# A nanobody against the Doc toxin

The target was the Death on curing protein, or Doc toxin, from Sphingomonadaceae, possibly just one domain of it. Its site combined a helical face, neighbouring loops and a strand. All structures and binding effects described here were computed, and none was measured.

Target sequence: MRIVQWTDPAKADLARIDEDLAAADTDYADRVGAAAIASGRFLADWLGAGPPIDADPTVHKWPVKATPYLLLYRVIDDTPHILRVRHAHEDWASDF

Starting nanobody: DVQLVESGGGSVQAGGSLRLSCAASGKTSSLEIMGWFRQAPGKEREGVAAGDVSNGKRYYADSVKGRFTVSLDNAENTVYLQMNSLKPEDTALYYCAAMLNDLRVKDPDSIFDYWGQGTQVTVSS

Here is the predicted structure of the unmutated complex.
Amino acid sequence: MRIVQWTDPAKADLARIDEDLAAADTDYADRVGAAAIASGRFLADWLGAGPPIDADPTVHKWPVKATPYLLLYRVIDDTPHILRVRHAHEDWASDF
Amino acid sequence: DVQLVESGGGSVQAGGSLRLSCAASGKTSSLEIMGWFRQAPGKEREGVAAGDVSNGKRYYADSVKGRFTVSLDNAENTVYLQMNSLKPEDTALYYCAAMLNDLRVKDPDSIFDYWGQGTQVTVSS
């Protein structure tokens, strides 16, 4: 099975999202985290599924299913590297 | 729950064609992606092709681009895999899989929630 690499910033993003969501609904927070991880597994099956972002064509975006969050990732050695997990309505592109 | 039934597998000479079908039944209103995976003996299961029901996007493994086409019939909740220019390397058990548009994740190793039993494709040289 192809490996998915989660960078330290992406892990920190997940932790922040979990903390923020869990304040209101721990069950929803857990489900969002599980969906993010499963969405990363989808990218391991189809590496080029996400379109490139305008700011850096080596970075791709992919929605976390049934949530307003995006995975920002790069493909390195046939492995998706999850760079960030950001809300689609944030100014995430400025970080690239 | 969703049930998936594959059909259309068989044996064919290299260069030939086959068309696989997968019919989904049950609680299909949340279907978002239907796709095809394959597993050859002694190898890991790999993604082949998938289609997004809601926006029409299609995804393909590099090894099958230009030869295989995935299509969806939303009225029948059926996904098809048209396989052309078949090679012996395409020999495998082919599985249909479905992803629902909800936050339930049944398998931590896959976003696909439901799987068929598989249909064998054998390509002889």

Residues are numbered sequentially along each chain, without an antibody scheme. The target's helical face ran from R31 to D45, with small alanines leading up to F42. Loop residue W46 and strand residue W62 extended this aromatic surface, and another loop presented K65 and A66.

Each step mutated the binder in its best form so far, the current lead, and was compared with it.

## CDR2 and CDR3 on the helical face

In step 1, Y59→I with M99→D lowered predicted binding sharply. Binder Y59, in CDR2, had rested against target F42, W46, A49 and W62, while M99, in CDR3, lay against target K65. The variant could not be placed reliably. Isoleucine offers less surface than an aromatic ring, and aspartate loses methionine's nonpolar reach, so either could have been responsible.

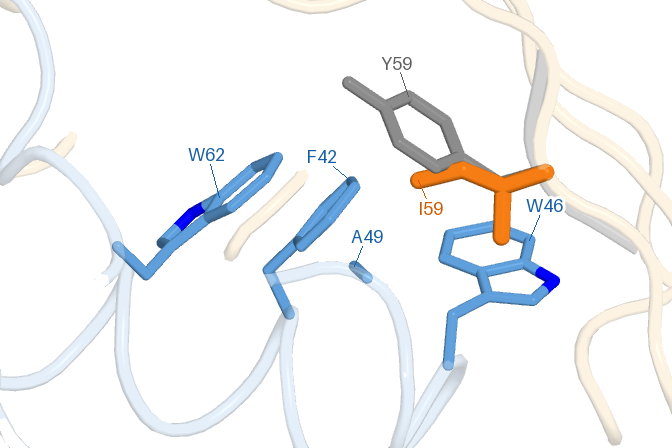
Y59→I overlaid on the earlier pose beside target F42, W46, A49 and W62, with the old side chain gray, the new one orange and target residues blue. Dashes in these pictures mark polar contacts in a single prediction; only those that persist from model to model count as bonds in the text.

Step 2 combined D102→P, D109→N and S110→T in CDR3. Relative to the current lead, predicted affinity fell steeply. The original residues had only grazed the target: D102 at K65 and A66, D109 at R41, and S110 at A38. No dependable complex emerged. Removing acids near basic residues, or constraining the loop with proline, may have cost more than those light contacts suggested.

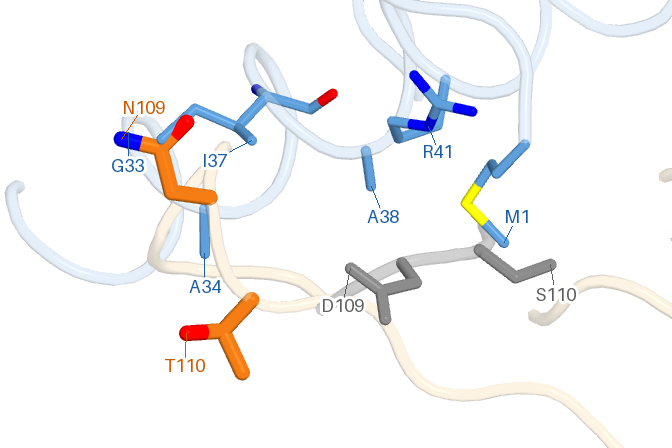
D109→N and S110→T overlaid on the earlier pose near target A34, I37, A38 and R41.

After D107→N and S110→T in step 3, the binder showed a large predicted gain, and both mutations were carried forward. CDR3 position 107 had no stable contact before or after, while T110 brushed target R41 as well as A38. These contacts hardly explained the gain, though losing a charge and adding a β-branch might have settled the loop. Threonine's presence here also suggested that it was not, alone, the problem in step 2.

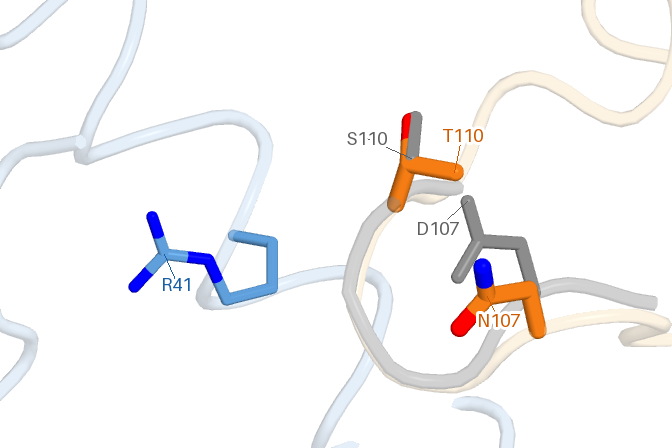
S110→T and D107→N with target R41.

## The aromatic patch and the helix alanines

With I33→F and V105→A swapped in at step 4, the binder was predicted to be much weaker. In CDR1, F33 kept isoleucine's contact with target F42 and added W62. In CDR3, however, A105 lost valine's hold on target A34, A35 and A38. Contacts formed elsewhere, including a salt bridge from binder K106 to target D30, but binder Y59 left target F42 and binder R104 lost its backbone hydrogen bond to K65. Alanine was plausibly too short to reach the helix, and the new ring may have disturbed Y59.

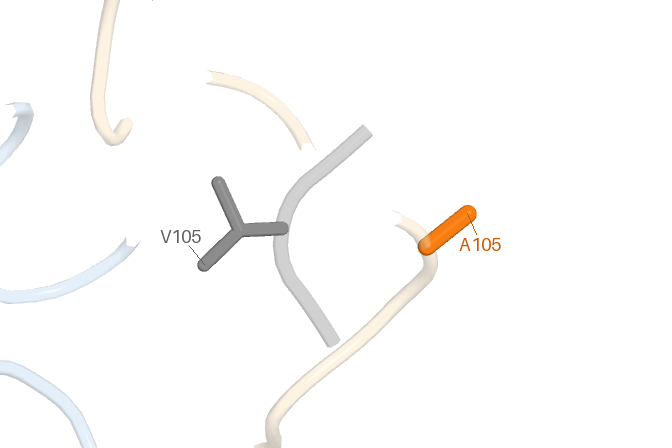
V105→A, with the old binder overlaid on the new pose and no target residue close enough to draw.

Step 5 paired Y59→D with V105→A, and the predicted verdict was a badly impaired binder. No convincing arrangement was found. The pair put a charge where the binder had covered target F42 and W46, and again shortened its reach toward the helix alanines.

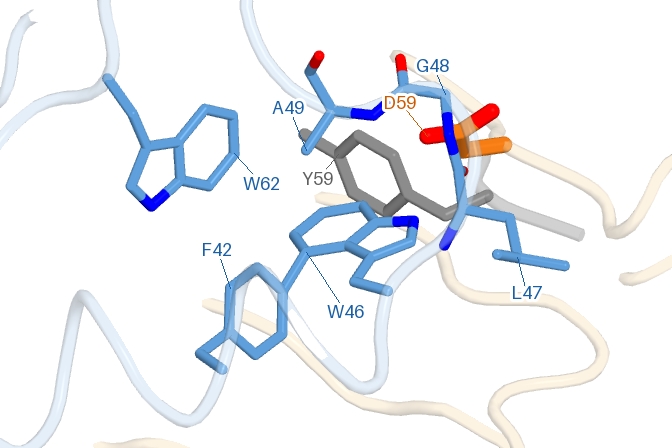
Y59→D with target F42, W46, A49 and W62.

In step 6, Y59→N with L103→Y greatly lowered predicted binding. Binder L103, in CDR3, had nestled against target Y28, R31 and A66, but the variant's placement was uncertain. Asparagine is neutral yet still a poor substitute for an aromatic face, and tyrosine may have been too bulky at 103.

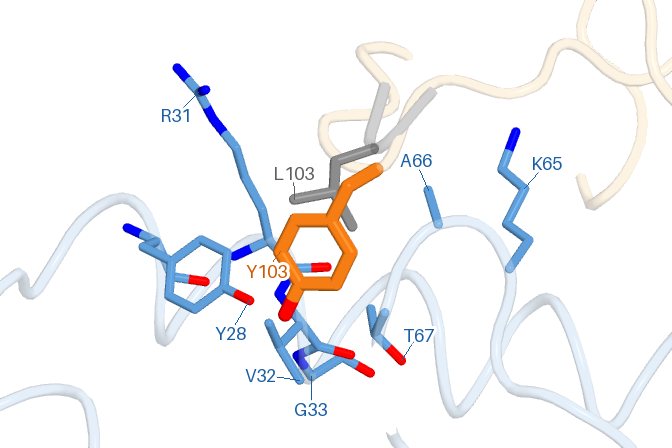
L103→Y overlaid on the earlier pose near target Y28, R31, K65 and A66.

## CDR3 beside A38 and R41

Step 7 introduced D109→Y and T110→W. Predicted affinity dropped far below that of the current lead. Both binder positions had merely skimmed the helix, around target A38 and R41, and no reliable complex resulted. Light contact need not mean spare room, and two large rings may have crowded this edge.

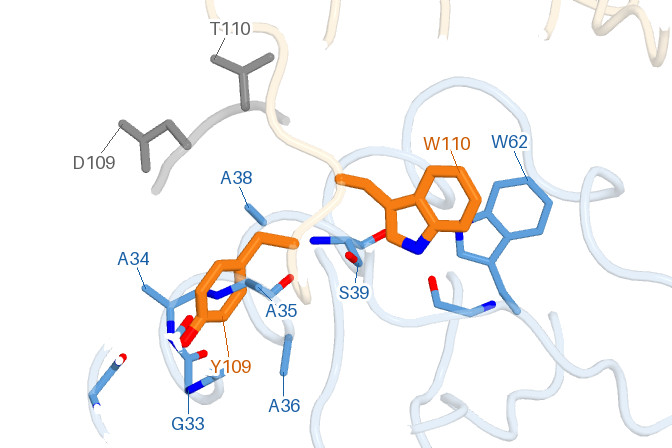
T110→W and D109→Y overlaid on the earlier pose near target R31, A34, A35 and A38.

After T110→L and I111→G in step 8, the binder showed a large predicted loss. Binder I111 had bridged target A38, F42 and K65, whereas T110 was peripheral. The variant had no trustworthy placement. Glycine removes the side chain and loosens the backbone, making it the likelier cause, although leucine was not tested separately.

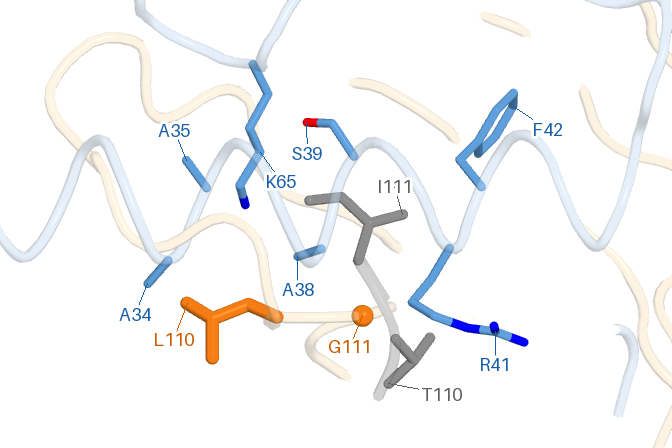
I111→G and T110→L overlaid on the earlier pose near target A38, R41, F42 and K65.

Swapping in K57→R and D109→N at step 9 left a much weaker binder by prediction. Binder K57, in CDR2, had no lasting contact, and D109 only brushed target R41. With no credible complex, the contacts explained little. D109→N had also appeared in step 2, hinting that an acid suited the neighbourhood of R41.

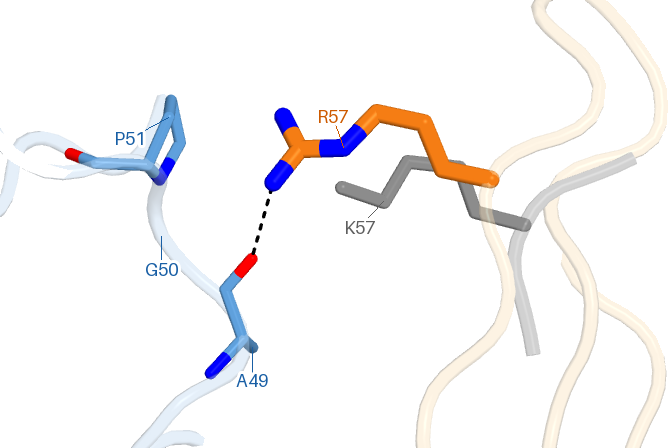
K57→R with target A49, G50 and P51.

## The K65 loop and the adjoining aromatic patch

Step 10 brought together M99→L, D102→R and L103→Y, and the computed verdict was a severely impaired binder. In the current lead, binder M99 lay against target K65, and D102 held that lysine through a salt bridge and a backbone hydrogen bond. The variant could not be positioned with confidence. Arginine probably turned attraction into repulsion, though both neighbouring mutations could have contributed.

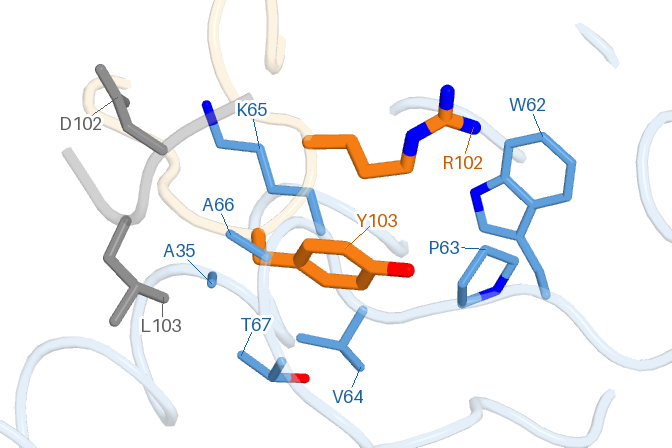
L103→Y and D102→R overlaid on the earlier pose near target W62, K65, A66 and T67.

In step 11, Y59→D with I111→V cut predicted binding heavily. Both original binder residues had touched target F42, and no dependable placement survived. Valine is only one carbon smaller than isoleucine, so the charge at 59 seemed the harsher change, but their effects were not separated.

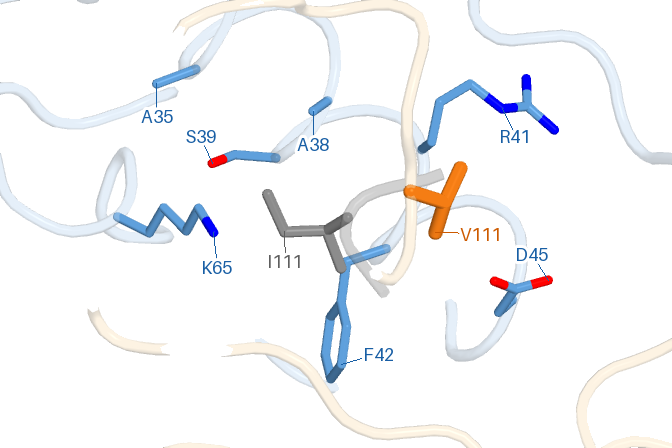
I111→V overlaid on the earlier pose near target A38, F42 and K65.

Step 12 combined I33→W, L100→Y and L103→H. Against the current lead, predicted affinity was greatly reduced. Binder I33 had met target F42, the backbone of L100 had bonded to K65, and L103 had sat by Y28, R31 and A66. No clear binding arrangement emerged, perhaps because three rings could not fit where aliphatic side chains had been.

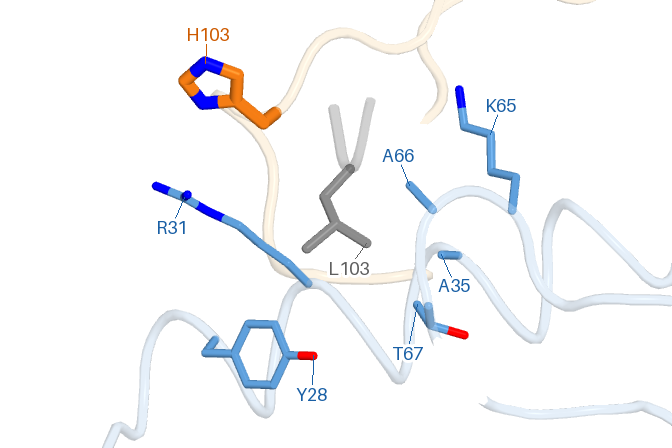
L103→H overlaid on the earlier pose near target Y28, R31, K65 and A66.

After K57→T and L103→W in step 13, the predicted loss was again large, and the complex was uncertain. Binder K57 had made no stable contact, so suspicion fell on replacing the well-seated L103. Tyrosine, histidine and tryptophan had now all accompanied losses there, suggesting that a ring fitted poorly between target R31 and A66.

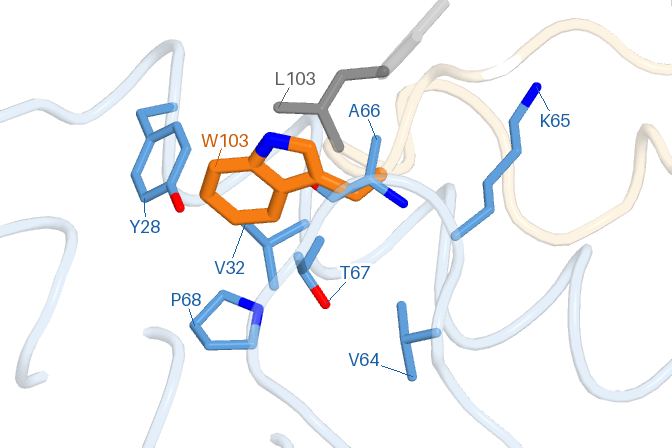
L103→W overlaid on the earlier pose near target Y28, K65, A66 and T67.

With I111→V and F112→S swapped in at step 14, the binder was predicted to be far weaker. Binder F112 had covered target F42 and W46, next to I111. The variant could not be placed reliably. A small polar serine would probably leave that hydrophobic patch uncovered, and valine would trim the contact further.

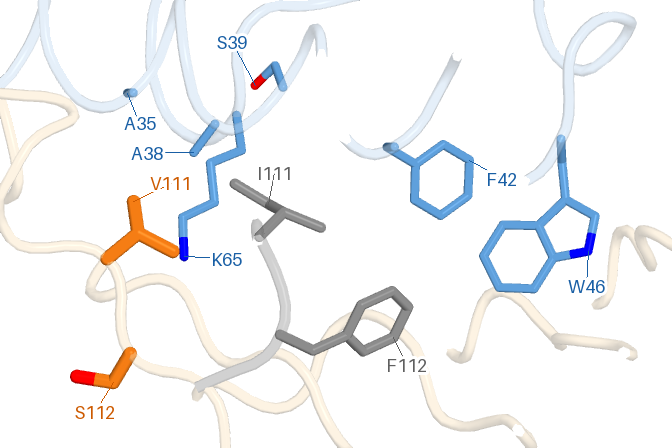
I111→V and F112→S overlaid on the earlier pose near target A38, F42, W46 and K65.

## The CDR2 edge and CDR3 near R31 and A66

Step 15 paired K57→D with N101→P. The predicted verdict was an improved binder, which became the current lead. Binder position 57 still had no stable contact, and P101 grazed target A66 as asparagine had.

Elsewhere, the backbones of binder G47 and L103 gained hydrogen bonds to target D45 and R31. Binder F37 left target D45, L100 and R104 lost backbone bonds to K65, and binder D62 approached the like-charged target D78. Proline may have stiffened CDR3 usefully, but this mixed exchange did not single out either mutation.

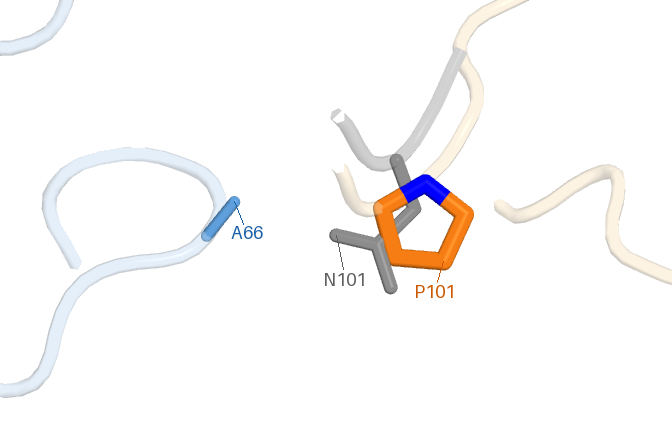
N101→P beside target A66.

In step 16, D52→R, L100→F and R104→P raised predicted binding, and all three were kept. In CDR2, R52 brushed target W62, where aspartate had made no stable contact. Binder F100 turned a light touch on target K65 into a backbone hydrogen bond. P104 gave up arginine's backbone bond to target R31 and just grazed R31 and A66.

Binder V105 gained contacts with target A34, A35 and K65, although Y59 lost W62, and L103 lost Y28 and its bond to R31. The benefit may have come from reseating CDR3 as a whole.

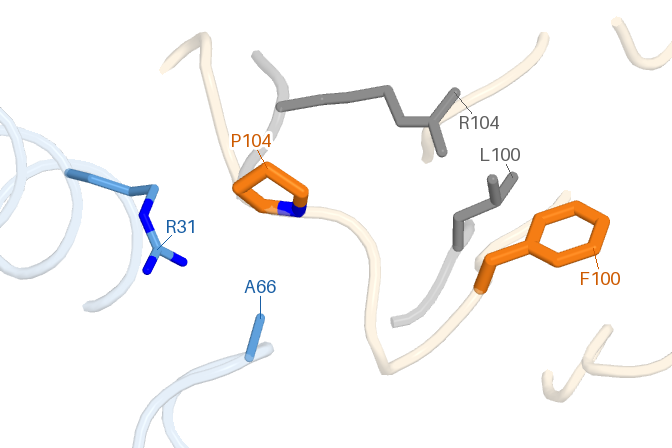
R104→P and L100→F with target R31 and A66.

## Around W46, W62 and the helix

Step 17 introduced Y59→V and P108→F. Relative to the current lead, predicted affinity fell sharply. Binder Y59 had covered target F42, W46 and A49. P108 had fitted against target A34 and I37 and shared a backbone-to-backbone hydrogen bond with A38. No convincing complex formed in the model. Valine probably covered too little, while phenylalanine may have disrupted the close approach to the helix.

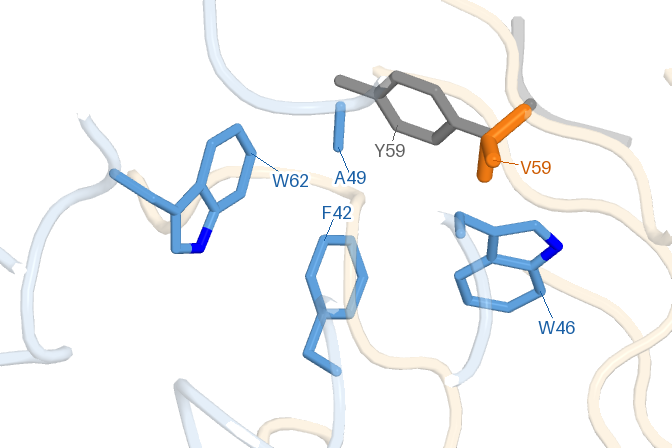
Y59→V overlaid on the earlier pose near target F42, W46, A49 and W62.

After R52→E, P104→E and N107→D in step 18, the binder showed a large predicted loss. Binder E52 still brushed target W62 and D107 still brushed A38, but E104 lost proline's light contacts. Binder L103 actually gained contacts with target R31 and A66, so the contacts did not explain the drop. Added negative charge or lost rigidity might have, and the return to aspartate at 107 reversed part of step 3.

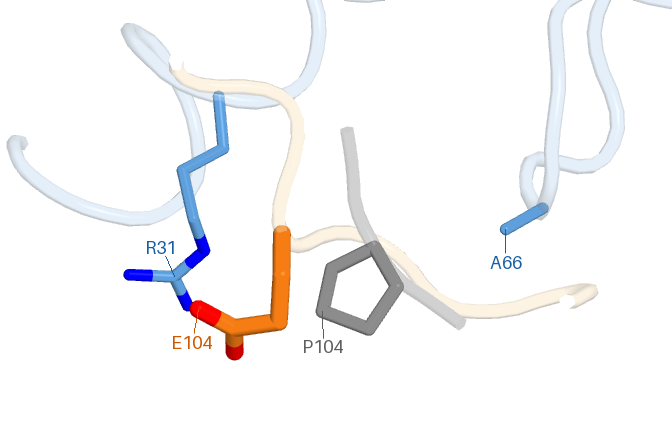
P104→E with target R31 and A66.

Swapping in Y59→I and P104→W at step 19 gave a much weaker predicted binder. Binder W104 lay against target Y28 and R31, but I59 kept only W46, losing F42 and A49. Binder F112 also lost target W46, and G47 lost its bond to D45. New contact at the edge apparently could not offset a thinner aromatic core.

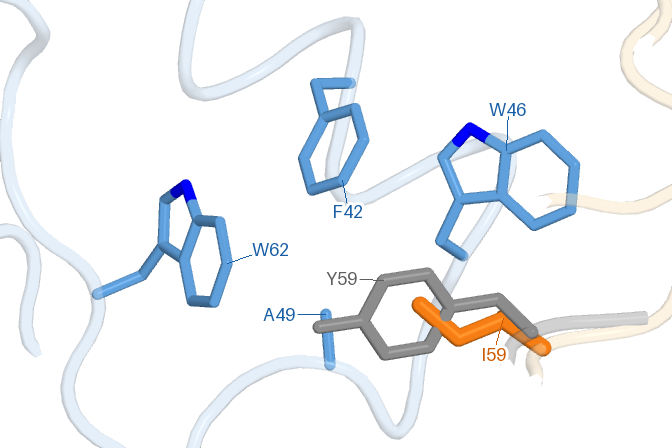
Y59→I with target F42, W46, A49 and W62.

## What the target wants

The best design came from step 16. It carried D52→R, K57→D, L100→F, N101→P, R104→P, D107→N and S110→T, had a confidently modelled interface, and was predicted to bind far better than the start.

Final nanobody: DVQLVESGGGSVQAGGSLRLSCAASGKTSSLEIMGWFRQAPGKEREGVAAGRVSNGDRYYADSVKGRFTVSLDNAENTVYLQMNSLKPEDTALYYCAAMFPDLPVKNPDTIFDYWGQGTQVTVSS

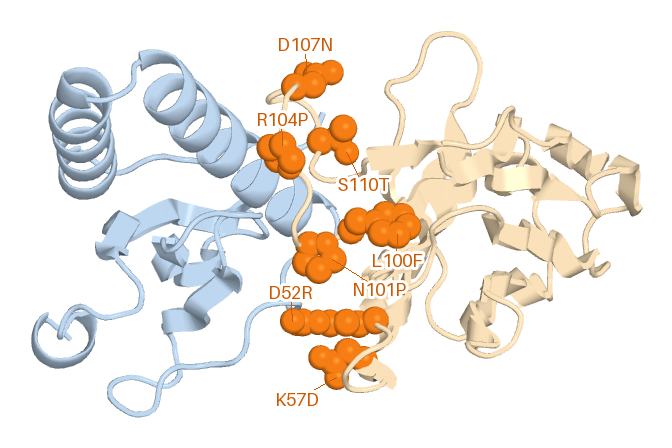
The whole final complex, with the target pale blue, the binder pale orange and side chains that differ from the start as orange spheres.

The predictions favored hydrophobic cover over target F42 and W46, supplied by binder Y59 and F112 with I33, F37, A50 and I111 around them. Every variant lacking tyrosine at 59 fared much worse, although each carried another mutation. Along the helix, they favored compact nonpolar side chains at binder positions 105, 108 and 111, with threonine at 110.

Target K65 was held by binder M99, a salt bridge from D113, and backbone hydrogen bonds from F100, L103 and I111. The favored CDR3 had prolines at 101 and 104, asparagine at 107, and aspartates at 102 and 109, the latter bonding through its backbone to target R41.

Because mutations always came in groups, these preferences remain inferences. On that footing, the predictions favored avoiding rings at binder positions 33 and 103, bulk at 108 to 110, positive charge at 102, and smaller or more polar side chains at 59, 105, 111 and 112.